Mutations in an antibody Fv against a DUF86 domain-containing protein

One arginine on a helix of the target gathers much of the antibody's heavy chain around it: a tyrosine, a threonine and a glutamate all meet it, the glutamate through opposite charge. The target is a DUF86 domain-containing protein from Bacteroidota, and the binder is an antibody Fv of paired heavy and light variable domains. Both the structures and the effects on binding described here are computed, and none has been tested by experiment. Numbering runs sequentially along each chain shown.

Target sequence: MADDIKKFLQDILTCVVSIDIHLQNKRDYNLYTSNITIQRTVERELEIIGEAMNRVLLLKPDIEISFARIIVDLRNKVIHAYDAVNNDSIWKIIIKDIPILKAEVEALLKK
Starting binder, heavy and light chains: VH: QVQLQQSGTELMRPGASVKISCKAFGYTFTNYYMNWMKQRPGQGLDWIGYIQDDYDLETNNRKFKGKATLTVDRSSSTAYMELSSLTSEDSAVYYCARERRSTTALAYWGQGTLVTVSA VL: DIVLTQSPTYLAVSLGQRATISCRASESLDPYDVLNIHWYQQKPGQPPKLLIYRLSVLQSGIPARFSGSGSRTDFTLTINPVETDDVATYYCQQFKNDVITFGSGTKLEIK

Folding the sequences together gives this model.
Amino acid sequence: MADDIKKFLQDILTCVVSIDIHLQNKRDYNLYTSNITIQRTVERELEIIGEAMNRVLLLKPDIEISFARIIVDLRNKVIHAYDAVNNDSIWKIIIKDIPILKAEVEALLKK
Amino acid sequence: QVQLQQSGTELMRPGASVKISCKAFGYTFTNYYMNWMKQRPGQGLDWIGYIQDDYDLETNNRKFKGKATLTVDRSSSTAYMELSSLTSEDSAVYYCARERRSTTALAYWGQGTLVTVSA
Amino acid sequence: DIVLTQSPTYLAVSLGQRATISCRASESLDPYDVLNIHWYQQKPGQPPKLLIYRLSVLQSGIPARFSGSGSRTDFTLTINPVETDDVATYYCQQFKNDVITFGSGTKLEIK
């Protein structure tokens, strides 16, 4: 695996871990939806994940990472933060896609 | 092998409702998005919506709001689409299709279900 | 919703020659959105068949004579050389803001 791809995959993993920390390692919908600081932080981490993932896909577009759907729409969900962000959509990404992404990135980094 | 098997042709009258099935084989049903498409004779493809069972997610194209309802039955690995208040505009072939892993690309398609609405 | 306009609507190409099919988006797609440009082949009485995903990646089992490229508003499917099995209608697809749309279609014939 090229060093640039490994670097971006490591950046993704770092952001995934950061999301877990900010959510206090809990899957608590009410905590997330009632705390704007947590919401803004998670949105920032998803934006970084999206940029790093885009870099990976531009270098290796045949790579199999399930997070690709999140990347496609992250720009619109995050860049329009002046409007209300759809917290339900972000929460679904956190619950389903982030754990899958973590496992896939960890597997890719092992070689 | 991944396979999607759709229910057979439906001959319907205006005002009725019809429910089309799409039975999935060869993969873990709840892990993937299932999409539905409409194709009128000699015309292109209209995306109706998708459903993802693990997250109880459903998104319908605004064009089909109130027309199409998407559901699933986990125990039989079957997706359903119900069309309500049928008119002649609903006469078409309807497809279910499963997304490729990691993309919105529709890699696996059912054989199609013809719905004909006539007086 | 993003409208995808394909040209030409009808394309006649001599056996063994190059076919070029255009797909134009109604607004510019950034690199995130471009990775959801996909191409399909449909023969009469059959469902569509995925040819190309993520703009340029061949689906498993698709011959290398199919290729995809493009950026921003302009995307291209190329078939080179054209064979008799390629007589079909071709559609592009995009995904943005949780909405899938398909191109208007191009019908390929052998002249």
């Amino acid at each position: 695996m090229a060093d640039d791809i490994k670097k971006f995959l490591q950046d993704i993993l770092t952001c995934v871990v950061s999301i877990d920390i900010h959510l206090q390692n809990k899957r608590d919908y009410n905590l997330y939806t009632s705390n704007i600081t947590i919401q803004r932080t998670v949105e920032r981490e998803l934006e970084i994940i999206g940029e790093a993932m885009n870099r990976v896909l531009l270098l290796k577009p045949d790579i199999e990472i399930s997070f690709a759907r999140i990347i496609v729409d992250l720009r619109n969900k995050v860049i329009h933060a002046y409007d209300a962000v759809n917290n339900d959509s972000i929460w679904k990404i956190i619950i389903k896609d982030i754990p899958i992404l973590k496992a896939e990135v960890e597997a890719l980094l092992k070689k | 092998q991944v396979q999607l098997q759709q229910s057979g042709t439906e001959l319907m009258r205006p005002g009725a409702s019809v429910k089309i099935s799409c039975k999935a084989f060869g993969y873990t049903f709840t892990n993937y998005y299932m999409n539905w498409m409409k194709q009128r004779p000699g015309q292109g493809l209209d995306w109706i919506g998708y459903i993802q069972d693990d997250y109880d997610l459903e998104t319908n194209n605004r064009k089909f709001k109130g027309k199409a309802t998407l559901t699933v039955d986990r125990s039989s690995s079957t997706a359903y689409m119900e069309l309500s208040s049928l008119t002649s505009e609903d006469s078409a072939v309807y497809y279910c299709a499963r997304e490729r892993r990691s993309t919105t690309a529709l890699a696996y398609w059912g054989q199609g279900t013809l719905v004909t609405v006539s007086a | 919703d993003i409208v995808l306009t394909q040209s030409p609507t009808y394309l006649a190409v001599s056996l063994g020659q190059r076919a070029t099919i255009s797909c134009r988006a109604s607004e510019s797609l950034d690199p995130y959105d471009v990775l959801n440009i996909h191409w399909y082949q449909q023969k009469p009485g059959q469902p569509p068949k995925l040819l190309i995903y993520r703009l340029s990646v061949l689906q498993s089992g698709i011959p290398a004579r199919f290729s995809g490229s493009g950026s921003r508003t302009d995307f291209t499917l190329t078939i080179n050389p054209v064979e008799t099995d390629d007589v079909a209608t071709y559609y592009c697809q995009q995904f943005k803001n949780d909405v899938i749309t398909f191109g208007s279609g191009t019908k390929l014939e052998i002249k």

The arginine is target Arg69. Around it, the site mixes charged patches with small greasy ones. In the starting model, heavy Glu99 pairs with Arg69, heavy Arg100 and Arg101 reach target Glu64 and Glu104, and heavy Asp54 pairs with target Lys96. The light chain covers target Leu57, Pro61 and Val72. This starting binder is the first reference.

The first design carries two mutations: lysine in place of heavy Tyr55, in CDR-H2, and lysine in place of light Asp33, in CDR-L1. Tyr55 lies against target Ile95 and Lys96 and hydrogen-bonds to the backbone of Lys96; Asp33 has no lasting contact. Scoring of the pair against the target places it far below the reference, which stays. Neither lysine is placed reliably by the model. A likely reason is charge, since Lys55 would enter a patch already rich in target lysines.

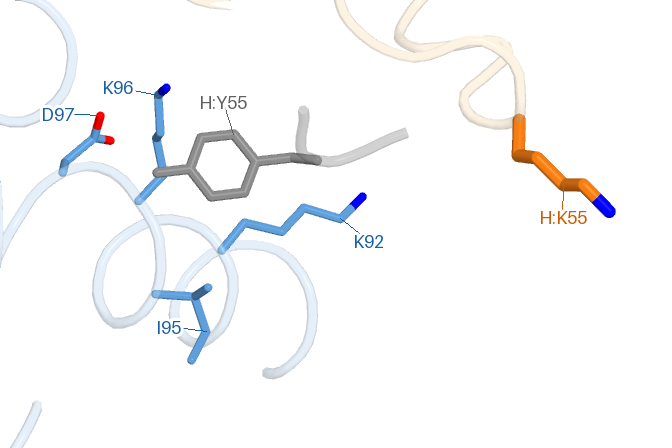
Heavy Tyr55 (gray) and its lysine replacement (orange), laid onto the earlier design's pose, with target Lys92, Ile95, Lys96 and Asp97 in blue. Throughout, dashed lines are the polar contacts of just the one model drawn; the text counts only contacts that most of the models share.

The next design puts aspartate in place of heavy Tyr55 and serine in place of light Phe95, a CDR-L3 residue that rests on target Val72. Here's the takeaway for the pair: predicted binding holds about steady, and the reference is kept. The binder shifts in its pose. Asp55 only grazes target Lys92, Ser95 finds no stable partner, and the heavy Asp54 pairing with Lys96 is lost. An acid near these lysines is at least compatible in charge, which may offset some of the losses.

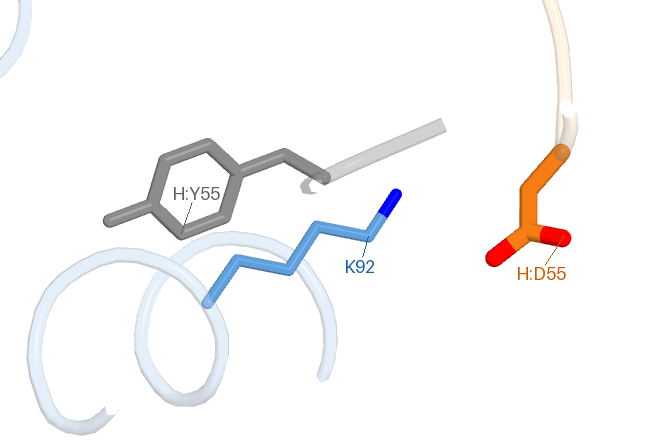
Heavy Tyr55 changed to aspartate, with the old binder laid onto the new pose and target Lys92 drawn.

Another design combines glycine in place of heavy Ser102, in CDR-H3, with tyrosine in place of light Phe95. Ser102 hydrogen-bonds to target Glu64 and to the backbone of Ile65, and touches Ile65 and Ser66; Phe95 covers Val72. Together these mutations likely favor complex formation, by a large predicted margin, and the design becomes the new reference. Gly102 makes only slight contact with Arg69, while Tyr95 hydrogen-bonds to target Asp73. Tyrosine keeps the aromatic ring and adds a polar group, a plausible gain, but the two mutations are not separated.

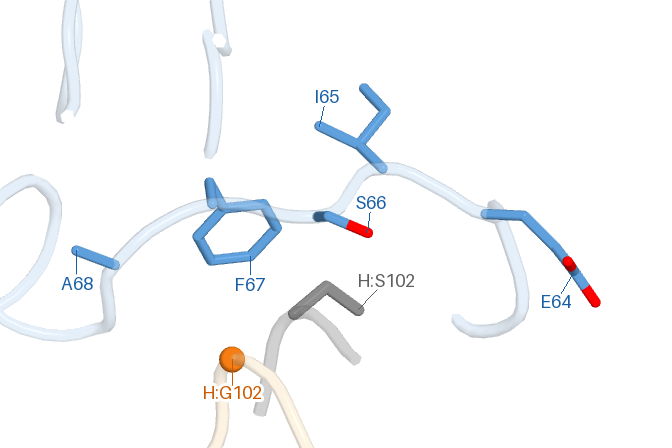
Heavy Ser102 changed to glycine, with target Glu64, Ile65, Ser66, Phe67 and Ala68 drawn.

From this reference, one design has alanine in place of heavy Gly102 and aspartate in place of light Asn36, in CDR-L1. Gly102 makes its slight contact with Arg69, and Asn36 has no steady one. The modelled interface after these mutations is plausibly much less stable, so the reference stands. The model gives no dependable placement for either new residue, and the contacts therefore do not explain the drop.

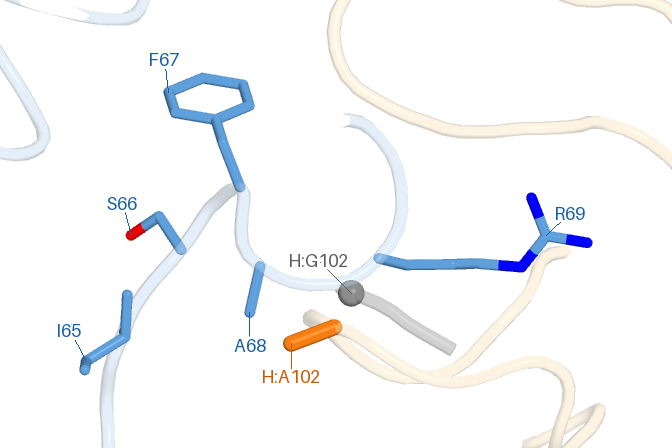
Heavy Gly102 changed to alanine, with target Ile65, Ser66, Phe67, Ala68 and Arg69 drawn.

A further design places glutamine at heavy Asp54, in CDR-H2, and leucine at light Asn36. In the reference, Asp54 pairs with target Lys96 through charge and its backbone hydrogen-bonds to Lys92; Asn36 still lacks a steady contact. Introducing the two mutations is predicted to lower binding to the target severely, and the reference is unchanged. Again neither residue is placed with confidence. Glutamine is neutral and cannot replace the charge pairing with Lys96, which may be part of the cost.

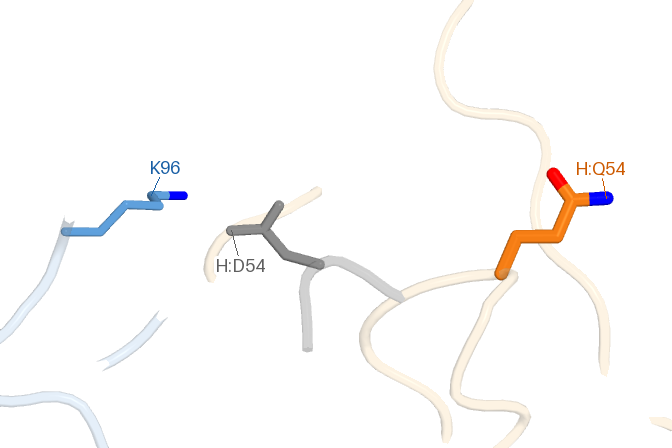
Heavy Asp54 changed to glutamine, laid onto the earlier design's pose, with target Lys96 drawn.

The light chain then takes arginine in place of Tyr32, in CDR-L1, and phenylalanine in place of Ile100, in CDR-L3. Tyr32 hydrogen-bonds to target Glu51 and lies against Glu51, Asn54 and Leu58; Ile100 has no lasting contact. For this binder, the pair is predicted to help binding, a plain gain, and the design becomes the reference. Arg32 now meets Asn54 through its backbone, and Phe100 brushes Arg69. Elsewhere, heavy Arg101 settles against Glu64, while light Leu35 loses its packing on Leu57 and Leu58. The contacts do not show which mutation matters.

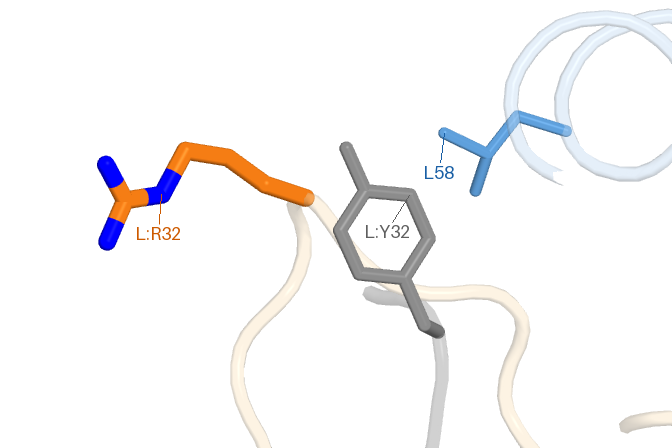
Light Tyr32 changed to arginine, with the old binder laid onto the new pose and target Leu58 drawn.

Two CDR-H1 mutations come next: lysine in place of heavy Asn31, which hydrogen-bonds to target Lys96, and tryptophan in place of heavy Tyr33, which covers Arg69 and Ile70. Scoring of this design against the target places it far below the reference, which is retained. Lys31 has no steady partner, whereas Trp33 keeps the same neighbors. Like charge between Lys31 and Lys96 is a plausible problem, though tryptophan may contribute.

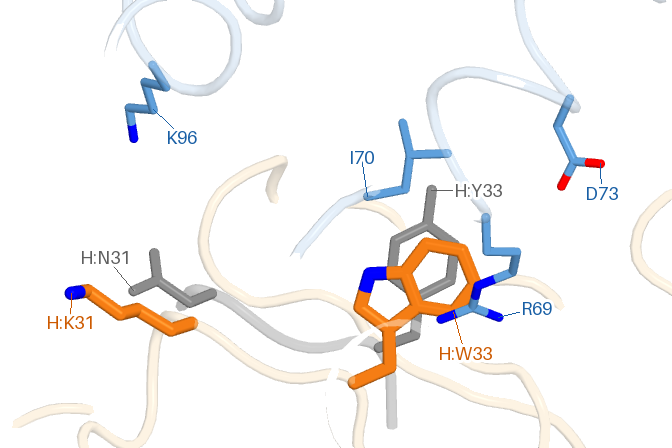
Heavy Asn31 changed to lysine and Tyr33 to tryptophan, with target Arg69, Ile70, Asp73 and Lys96 drawn.

In the following design, glutamine replaces heavy Thr104, a CDR-H3 residue resting on Arg69, and tyrosine replaces light Val34, a CDR-L1 residue that packs on Leu57 and hydrogen-bonds to Asn54 through its backbone. The takeaway for the pair is that predicted binding deteriorates badly; the reference remains. Gln104 still covers Arg69, but Tyr34 loses steady contact, and heavy Arg101 no longer pairs with Glu104. The bulkier tyrosine may fit poorly where valine sat.

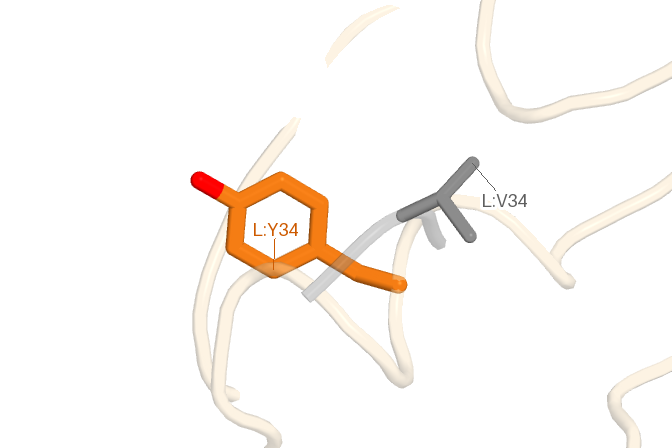
Light Val34 changed to tyrosine, with the old binder laid onto the new pose and no target residue close enough to be drawn.

Tyrosine at light Val34 appears again, now with tryptophan in place of heavy Tyr33; the old residues touch Leu57 and Asn54, and Arg69 and Ile70, as before. This combination likely disfavors complex formation, with a large predicted loss, and is not carried forward. Trp33 again keeps its neighbors and Tyr34 again has none that last. Light Arg32 gains a pairing with Glu51 but comes close to the like charge of Arg75, and heavy Arg101 loses Glu64. Size at position 34 is again a possible cause, not an isolated one.

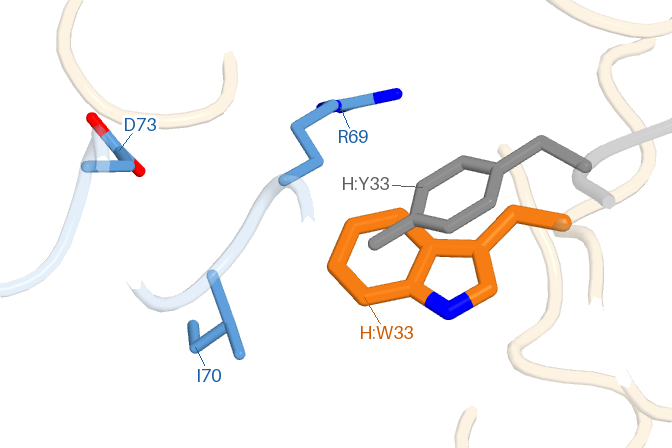
Heavy Tyr33 changed to tryptophan, with target Arg69, Ile70 and Asp73 drawn.

Next, glutamine stands in place of heavy Arg100, which pairs with target Glu64, and isoleucine in place of light Val57, a CDR-L2 residue lying on Pro61 and Asp62. The modelled interface is plausibly far less stable, and the reference holds. Gln100 makes no steady contact, while Ile57 covers the same two residues. Losing a positive charge opposite Glu64 is the likelier reason, although isoleucine cannot be cleared.

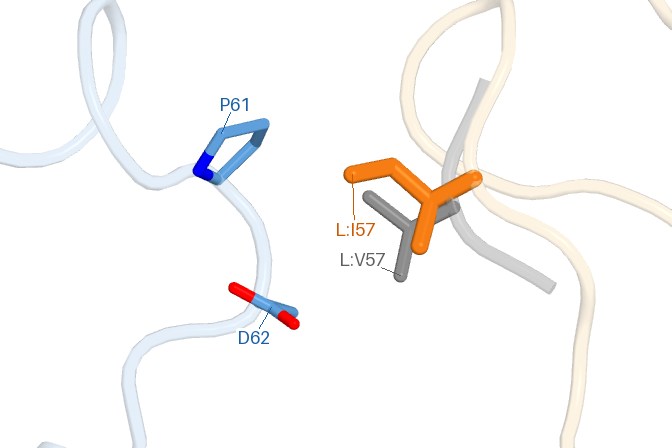
Light Val57 changed to isoleucine, with target Pro61 and Asp62 drawn.

Leucine in place of light Val57 is then modelled alone, against the same contacts with Pro61 and Asp62. This single mutation is predicted to lower binding to the target greatly, so valine stays. Leu57 keeps Pro61 but loses Asp62, and two backbone hydrogen bonds made by the heavy chain, at Thr30 and Gly102, disappear. These modest changes do not fully explain so large a drop.

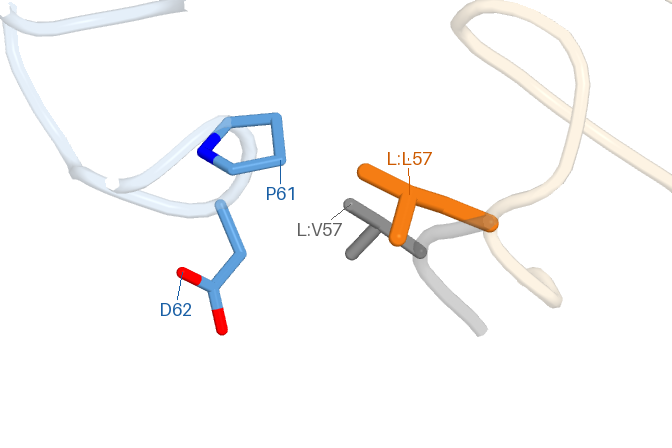
Light Val57 changed to leucine, with target Pro61 and Asp62 drawn.

Tyrosine in place of light Asn36 is also modelled alone; in the reference, Asn36 lightly touches Val72. For this binder, the mutation is predicted to hinder binding strongly, and asparagine is kept. Tyr36 adds only a light touch on Leu57. Heavy Asp53 gains a pairing with Lys96, but heavy Arg101 loses Glu64, a plausible cost in charge. Why a change at position 36 would cause that is not clear from the contacts.

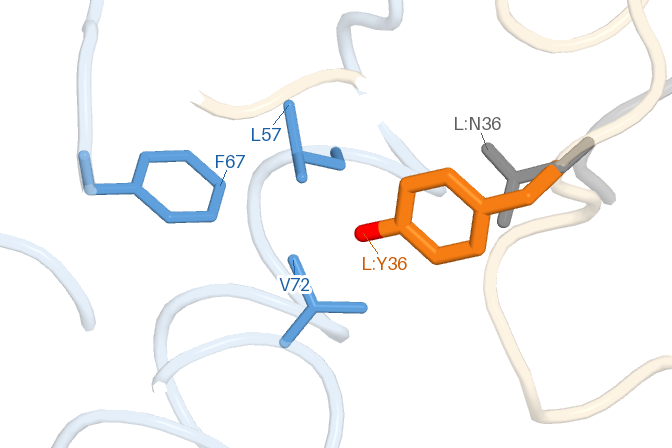
Light Asn36 changed to tyrosine, with target Leu57, Phe67 and Val72 drawn.

Another pair sets asparagine at heavy Gly102, whose backbone hydrogen-bonds with the backbone of Arg69, and leucine at light Tyr53, a framework residue just reaching Pro61, Asp62 and Glu64. Scoring against the target places the design far below the reference, which stays in use. Neither new residue has a reliable position. A side chain at 102 may disturb the close backbone contact, but leucine's share is unknown.

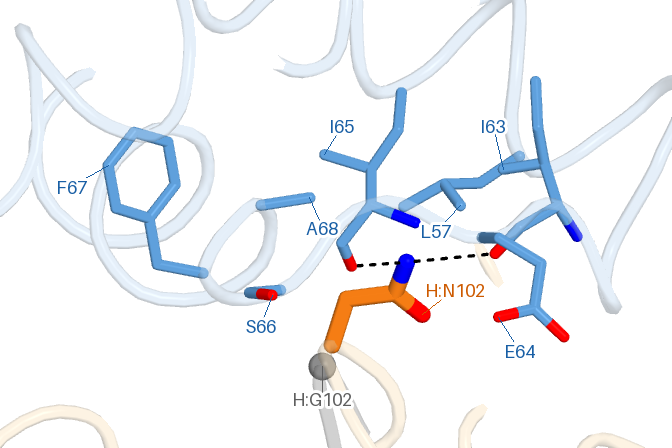
Heavy Gly102 changed to asparagine, with target Leu57, Ile63, Glu64, Ile65, Ser66, Phe67 and Ala68 drawn.

A single mutation now puts threonine in place of light Arg32, whose backbone hydrogen-bonds to Asn54. The takeaway is that predicted binding improves plainly, and this design becomes the reference. Thr32 packs on Asn54 and hydrogen-bonds to target Arg75. Light Leu35 again covers Leu57 and Leu58, and light Arg54 reaches the backbone of Ile63, although Val34 loses its contacts. A small, neutral, polar residue probably suits the neighborhood of Arg75 better than another positive charge.

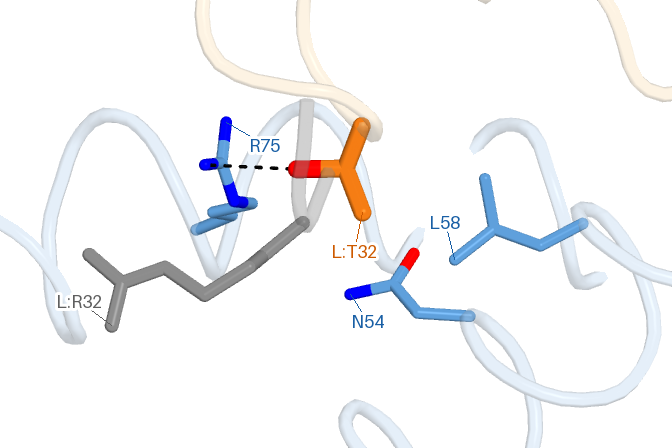
Light Arg32 changed to threonine, with the old binder laid onto the new pose and target Asn54, Leu58 and Arg75 drawn.

Glycine in place of heavy Arg101 is modelled alone too. Arg101 pairs with target Glu64 and Glu104 and lies against Glu64 and Ser66. The mutation likely disfavors complex formation, with a large predicted loss, and arginine is retained. Gly101 has no steady contact, and heavy Asn31 and Tyr33 pick up only Phe67 and Ile70 in return. Removing a positive charge that faces two acids is a sufficient explanation in outline.

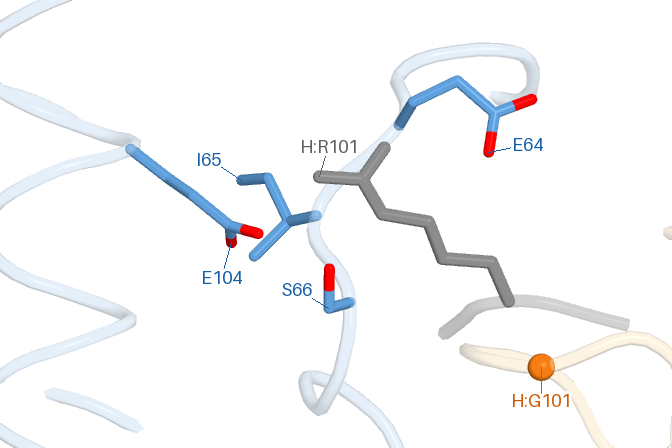
Heavy Arg101 changed to glycine, with target Glu64, Ile65, Ser66 and Glu104 drawn.

The best design overall is therefore the one with light Thr32. It differs from the start by glycine at heavy 102 and by threonine, tyrosine and phenylalanine at light 32, 95 and 100, and it is predicted to bind far better than the start.

Best binder, heavy and light chains: VH: QVQLQQSGTELMRPGASVKISCKAFGYTFTNYYMNWMKQRPGQGLDWIGYIQDDYDLETNNRKFKGKATLTVDRSSSTAYMELSSLTSEDSAVYYCARERRGTTALAYWGQGTLVTVSA VL: DIVLTQSPTYLAVSLGQRATISCRASESLDPTDVLNIHWYQQKPGQPPKLLIYRLSVLQSGIPARFSGSGSRTDFTLTINPVETDDVATYYCQQYKNDVFTFGSGTKLEIK

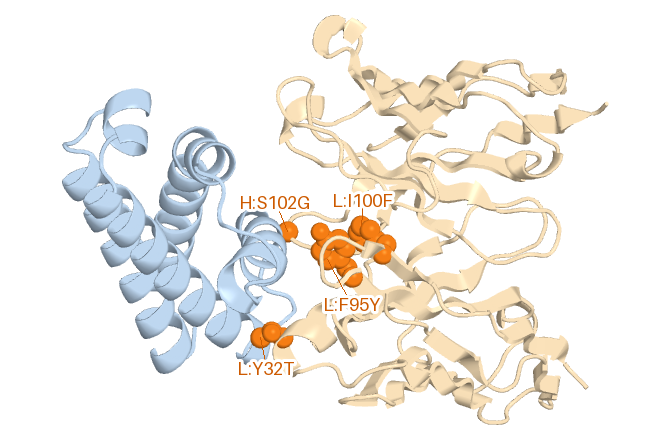
The whole complex of the best design, with the target pale blue, the binder pale orange and the side chains that differ from the start shown as orange spheres.

For this target, the predictions favor charge matched to charge. Heavy Arg101 should stay positive opposite Glu64 and Glu104, the clearest lesson because it was changed alone; Arg100 probably should too, facing Glu64. Heavy Glu99 pairs with Arg69 but was never varied. Near Lys92 and Lys96, acidic or neutral polar residues look safer than added lysines, and Asp54 is best kept, though its replacement was modelled only in a pair. Heavy 102 does best as glycine, with alanine and asparagine both failing in company. Heavy Tyr33 is the safer choice over tryptophan, which was never tried alone. On the light chain, position 32 favors a small polar residue beside Asn54 and Arg75, and position 95 an aromatic one with a polar group, near Val72 and Asp73, though that gain was shared. Valine is preferred at 57 on Pro61 and Asp62, and probably at 34. Asn36 is best left alone, even though its contacts are slight.